Substitutions in a minibinder against a bacterial PD(D/E)XK endonuclease domain-containing protein

The binder covers a patch of strands and neighbouring loops on a bacterial PD(D/E)XK endonuclease domain-containing protein, where tyrosine, valine and proline side chains lie among polar and charged ones. All structures and binding outcomes here come from computation rather than experiment.

Target sequence: MSYYNTNLASEFYVLSILHRLGADANLTLGNKKSVDIAVVKDAGNSVTVDVKGLAGKTSWPVDNVKEAKRNHYLVFVSYLGKISEPEVLPEVYVIPSGQVAKFTYHSPNGKRKVVPLGTLRKDAKKYKDAWHFIT

Starting binder, 84 residues: SNNMTEKEKELAKEVEKLIKKVRKRIDELKKKGDFEAAKKAQKALDIVIEMLYNGVGATILEYAIDFAKDILEYAEEKLKELEQ

In silico complex, binder last:
Amino acid sequence: MSYYNTNLASEFYVLSILHRLGADANLTLGNKKSVDIAVVKDAGNSVTVDVKGLAGKTSWPVDNVKEAKRNHYLVFVSYLGKISEPEVLPEVYVIPSGQVAKFTYHSPNGKRKVVPLGTLRKDAKKYKDAWHFIT
Amino acid sequence: SNNMTEKEKELAKEVEKLIKKVRKRIDELKKKGDFEAAKKAQKALDIVIEMLYNGVGATILEYAIDFAKDILEYAEEKLKELEQ
């Protein structure tokens, strides 16, 4: 069976990296789908994270990504078609929610929104592995 | 890769059928001179085509089906406008 839960795998991958980097990161079970991880920072401030997983090399559907929010980030995780190979590291982009629209393709009737991996590779290099935004 | 499930194979066939339908509508738009609509539909179709060839798993193929149906709907509405 080649079925897997890519978003679940991505949430735990991101959580693991954040803890390895010393961040006070917690899954937000019981919250809305738009916030998967909360990171507690100094002075009671927090950062919220929405994790988008992609098994292949195509595009992340972002139809349900709503509005930009201060201290809110999307973390795009692609397994490059090798999600079943645990030794292969995913490609990751950490993007402030206010910048995501810059990389979003809208279908002609506006019903579909995607962030293409090729677009991030070309135009979002400063967000590649940019864990410092959320640690 | 070679690890596609039967469900994924069925979904991929549906995406292929929809791609052909969309391509036909794009050709019709060009023949009728609506090059802007044809260009917009083609850009969206390229994303669906990438999902077919480079997508992994049933979820992205199901999304590609929905995406392709929306492109087809857009192109058909534009063609209907041109008939009036």

The binder meets this patch with helix 2, helix 3 and the loop between them. Each round modifies the working design, meaning the best one so far, and is compared with it.

Round 1 makes M51F in helix 2, where methionine only grazes target T58, S59 and V114. Per the model, M51F probably leaves recognition of the target intact. The ring rests against target T58 and S59 without evident benefit, so methionine stays.

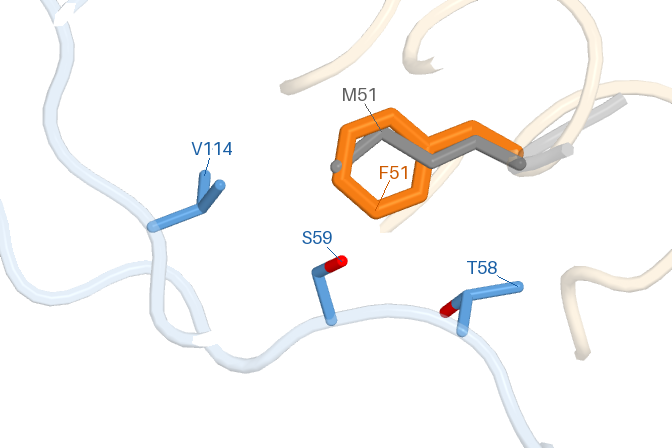
M51F near target T58, S59 and V114, with the old side chain gray, the new one orange and target residues blue. Each close-up shows one of several predicted models, with close polar atoms joined by dashes; the text goes by what most predictions agree on, which may be fewer bonds.

Round 2 makes E50D, at a helix 2 glutamate lying against target T58. Built from the working design, this variant is predicted to be the stronger binder, and it is carried forward. Aspartate touches the same threonine. The charge is unchanged, so the shorter side chain may simply fit better there.

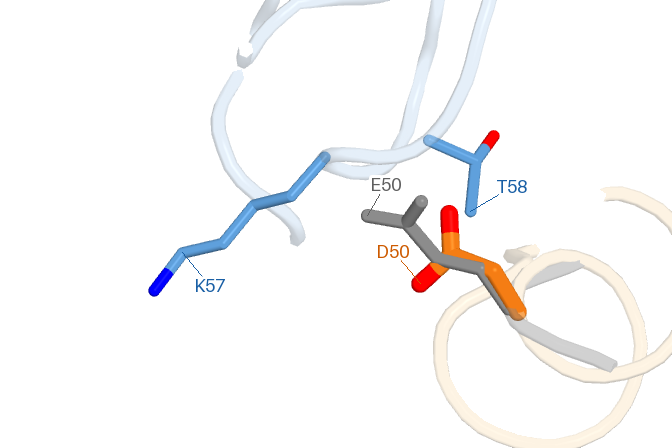
E50D beside target K57 and T58.

Round 3 pairs I47F with V56I. In helix 2, I47 touches target Y105 and V114, while V56 in the loop covers target A55 and G56. If both substitutions are made, binding is predicted to be better, and both are kept. The old contacts persist, with F47 also reaching target P116 and I56 reaching target G81. Larger hydrophobic groups plausibly cover this surface more fully, though either could be responsible.

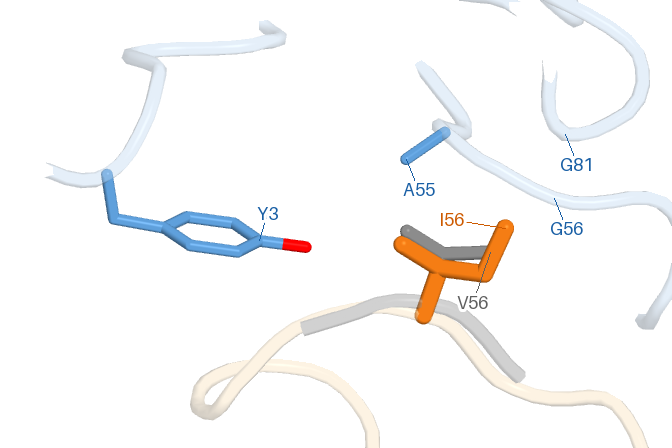
V56I among target A55, G56 and G81.

Round 4 combines D50E, I56G and I60A. D50 touches target T58, I56 touches target A55, G56 and G81, and I60 in helix 3 sits on target P61. Versus the working design, this variant is expected to be a much weaker binder and is dropped. E50 still meets target T58, but the glycine only brushes target A55 and the alanine has no lasting contact. Binder A44 also loses its backbone hydrogen bond to target Y105. Stripping away nonpolar packing probably explains much of the loss.

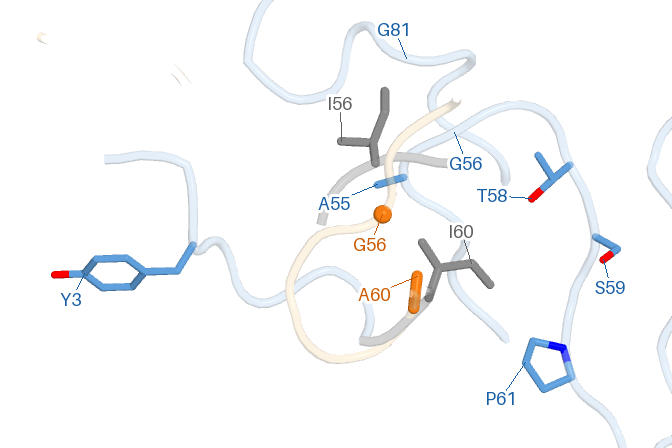
I56G and I60A with target A55, G56, P61 and G81.

Round 5 tries F47I, M51Q and I60S. F47 lies on target Y105, V114 and P116, M51 grazes the region around target T58, and I60 meets target P61. Per the model, the set probably impairs recognition severely, so it is discarded. I47 retains only target Y105, S60 loses target P61, and binder Y63 lets go of target D63. A new hydrogen bond from Q51 to target T58 apparently cannot make up for those losses.

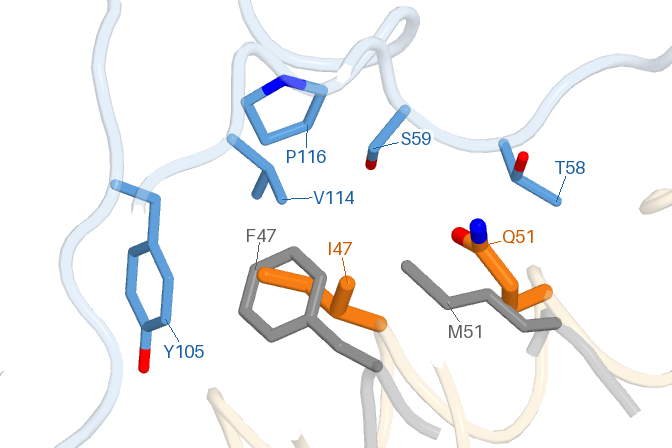
F47I and M51Q with target T58, Y105, V114 and P116.

Round 6 makes N54R, I56R and D66G. N54 in helix 2 brushes target K57 and T58, I56 covers target A55, G56 and G81, and D66 in helix 3 just reaches target R112. The resulting variant is predicted to be the weaker binder and is set aside. R54 hydrogen bonds to the backbone of target K57, and the G66 backbone to target R112. However, R56 keeps only target A55 and I60 leaves target P61, suggesting another poor trade of packing for polar contacts.

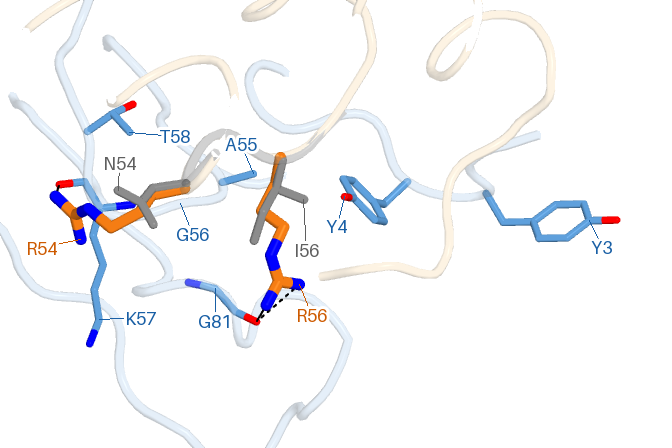
I56R and N54R near target A55, G56, K57 and G81.

Round 7 brings together F47I, I60V and D70L. F47 touches target Y105, V114 and P116, and I60 touches target P61. In helix 3, D70 hydrogen bonds to target S107 and N109 and lies against target K111 and R112. If these substitutions are made, predicted binding is far poorer, so none is kept. The model cannot place this binder reliably, leaving no contacts to interpret, though a leucine side chain cannot form aspartate's hydrogen bonds.

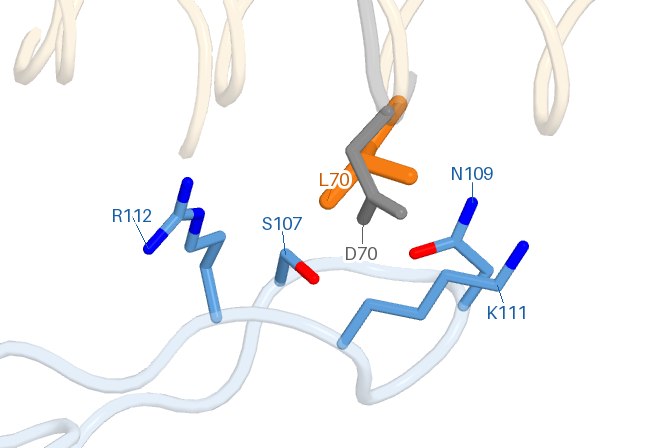
D70L with target S107, N109, K111 and R112.

Round 8 tests D50G, I56V and I71T. D50 meets target T58, I56 meets target A55, G56 and G81, and I71 in helix 3 has no consistent partner. Versus the working design, the variant is modelled as much the weaker binder and is dropped. T71 picks up target P108, but G50 hardly reaches target T58 and V56 holds only target A55. Binder F47 and I60 lose target V114 and P61 respectively, so the binder may be sitting differently.

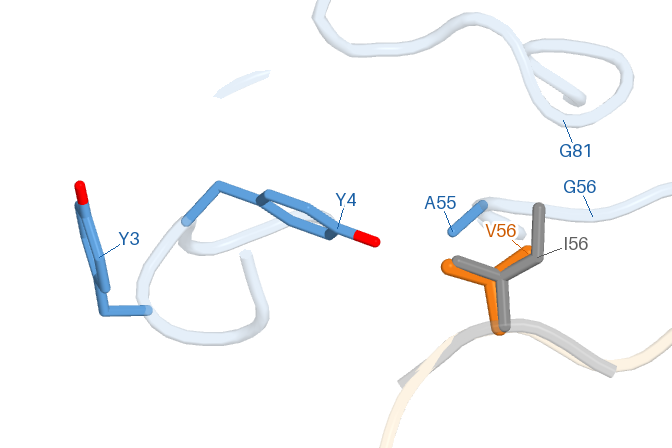
I56V near target A55, G56 and G81.

Round 9 makes F47V, G57I and A58N. F47 rests on target Y105, V114 and P116, whereas binder G57 in the loop and A58 in helix 3 make no sustained contact. Per the model, recognition is probably greatly impaired, and the working design stands. No dependable bound structure emerges, so lost packing at 47 cannot be distinguished from a disturbed turn into helix 3.

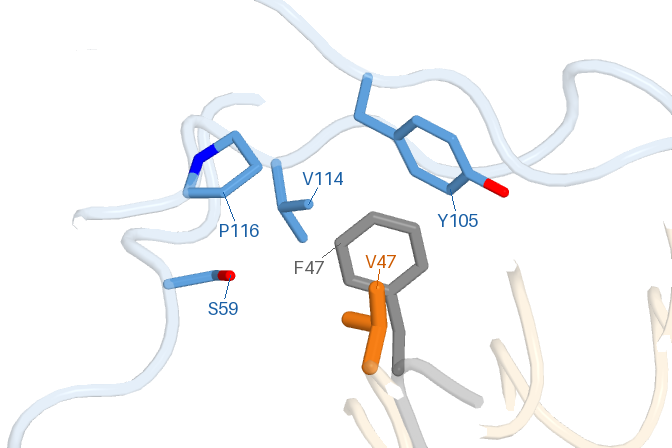
F47V with target Y105, V114 and P116.

Round 10 restores two starting residues through F47I and D50E. F47 touches target Y105, V114 and P116, and D50 touches target T58. Built from the working design, this variant is predicted to be the weaker binder and is not kept. I47 falls short of target P116, E50 still meets target T58, and binder D70 rearranges its polar contacts. This fits a preference for the ring and the shorter acid, without separating the two.

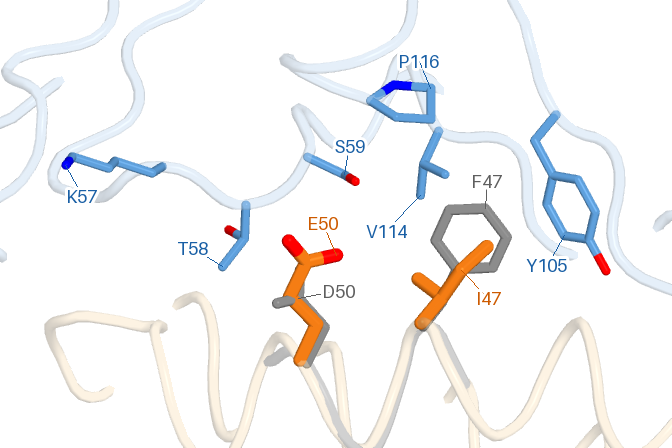
F47I and D50E with target T58, Y105, V114 and P116.

Round 11 combines A44G, D66L and F67L. In helix 2, A44 touches target Y105 and P108, and its backbone hydrogen bonds to that tyrosine. In helix 3, D66 grazes target R112, and F67 contacts target Y105, S107 and R112. If all three are made, binding is expected to be better, and they join the working design. G44 keeps just the hydrogen bond, both leucines lie against target R112, and D70 settles onto target S107 and N109. Leucine may suit the arginine's nonpolar stem, and less bulk may let that target loop sit closer, but no substitution is tested alone.

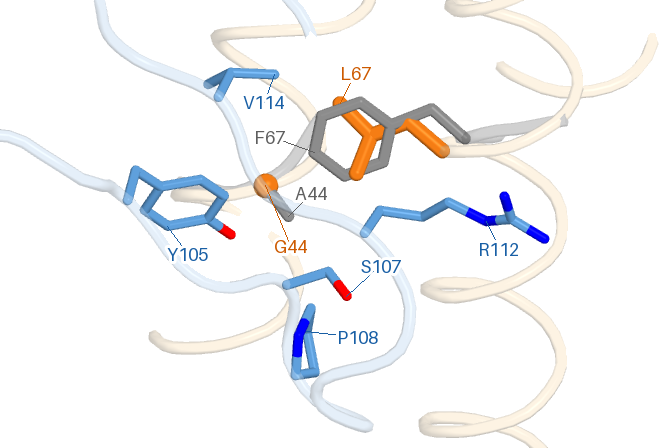
F67L and A44G near target Y105, S107, P108 and R112.

Round 12 makes Y63H and L66Q in helix 3. Binder Y63 contacts target P61, D63, R112 and V114, hydrogen bonding to target D63 and the backbone of target K113, while L66 touches target R112. Versus the working design, the variant is predicted to bind far more weakly and is discarded. Q66 still meets the arginine, but H63 retains only target P61, and F47 loses target V114. Histidine is probably too short to span the tyrosine's partners, although the glutamine may contribute.

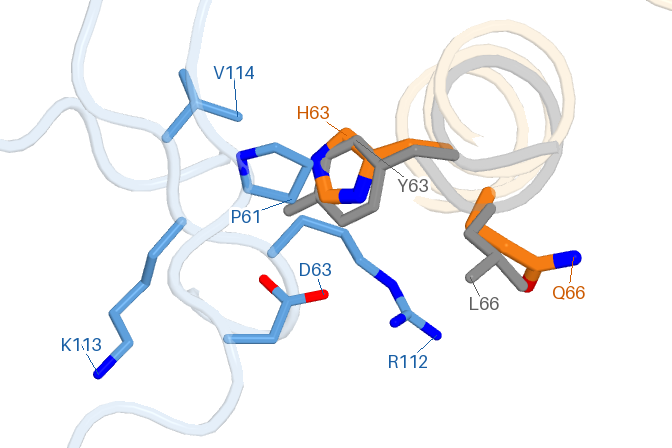
Y63H and L66Q with target P61, D63, R112, K113 and V114.

Round 13 makes K20A in helix 1, at a lysine with no regular target contact. Per the model, recognition probably remains intact, and the lysine stays. Alanine has no partner either, as expected away from the interface.

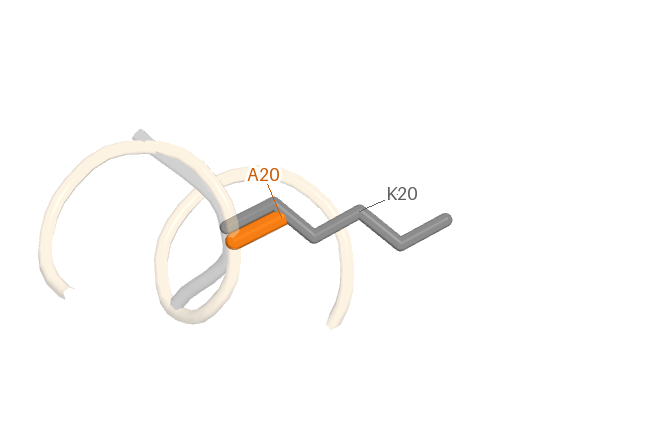
K20A, with no target residue close enough to draw.

Round 14 tries M51H, G55T and D70S. M51 and loop residue G55 both skim target T58, while D70 hydrogen bonds to target S107 and the backbone of target N109. This variant is computed to be a much weaker binder and is dropped. H51 hydrogen bonds to target T58 and S59, S70 to target S107 and N109, and T55 remains marginal. Meanwhile F47, I56 and I71 lose target V114, G56 and P108 respectively. That lost packing, or removing an acid near the target's basic residues, may outweigh the new bonds.

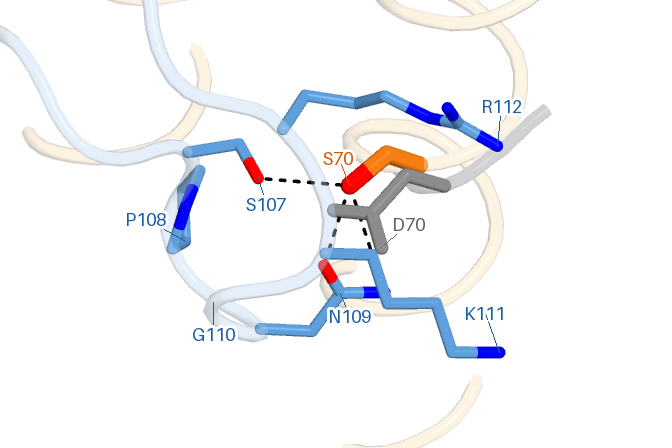
D70S beside target S107, N109, K111 and R112.

Round 15 makes M51F in the current background, where methionine still grazes target T58, S59 and V114. If it is made, predicted binding is comparable, so it is not adopted. The ring packs against all three, but D70 loses some contact with target S107 and N109, possibly cancelling any gain.

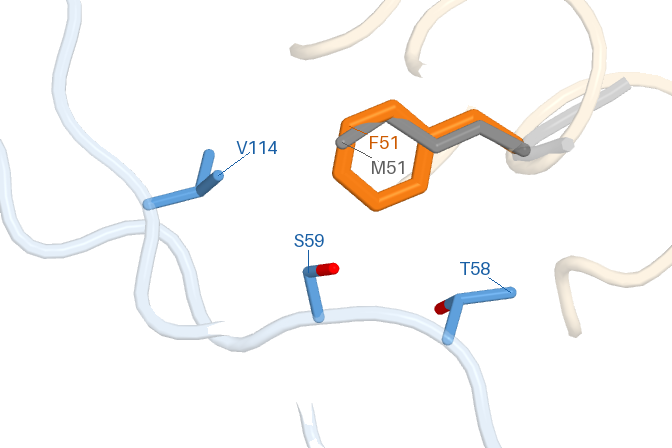
M51F with target T58, S59 and V114.

Round 16 combines E36K, M51F and I71T. E36 in helix 2 has no stable contact, M51 has the same glancing ones, and I71 now touches target P108. Versus the working design, the variant is predicted to be an equally good binder, and nothing is carried forward. K36 finds no partner, F51 meets target T58, S59 and V114, and T71 keeps the proline, suggesting that these positions have some latitude.

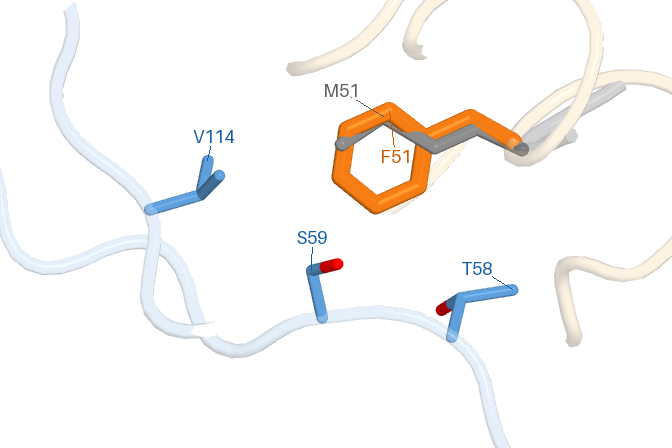
M51F beside target T58, S59 and V114.

The best design overall comes from round 11 and is predicted to bind far better than the start. It carries A44G, I47F, E50D, V56I, D66L and F67L.

Final sequence: SNNMTEKEKELAKEVEKLIKKVRKRIDELKKKGDFEAAKKAQKGLDFVIDMLYNGIGATILEYAILLAKDILEYAEEKLKELEQ

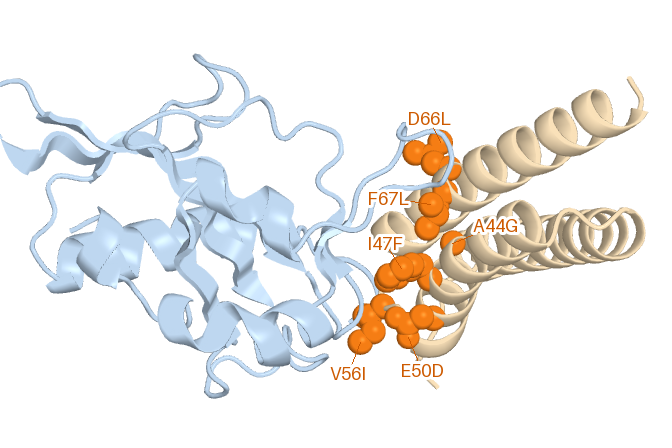
The final complex, with the target pale blue, the binder pale orange and side chains that differ from the start as orange spheres.

For this target, the predictions favor substantial hydrophobic side chains at three binder positions: phenylalanine at 47 over target Y105, V114 and P116, isoleucine at 56 against target A55, G56 and G81, and isoleucine at 60 on target P61. They also favor tyrosine at 63, which both packs and hydrogen bonds, and aspartates at 50, beside target T58, and at 70, facing target S107 and N109. Glycine at 44 and leucines at 66 and 67, both against target R112, are favored as a set.

The predictions disfavor combinations that shrink 47, 56, 60 or 63, replace D70, or give up packing for extra hydrogen bonds, although all of that evidence comes from grouped substitutions. Phenylalanine at 51 adds contact without improving predicted binding.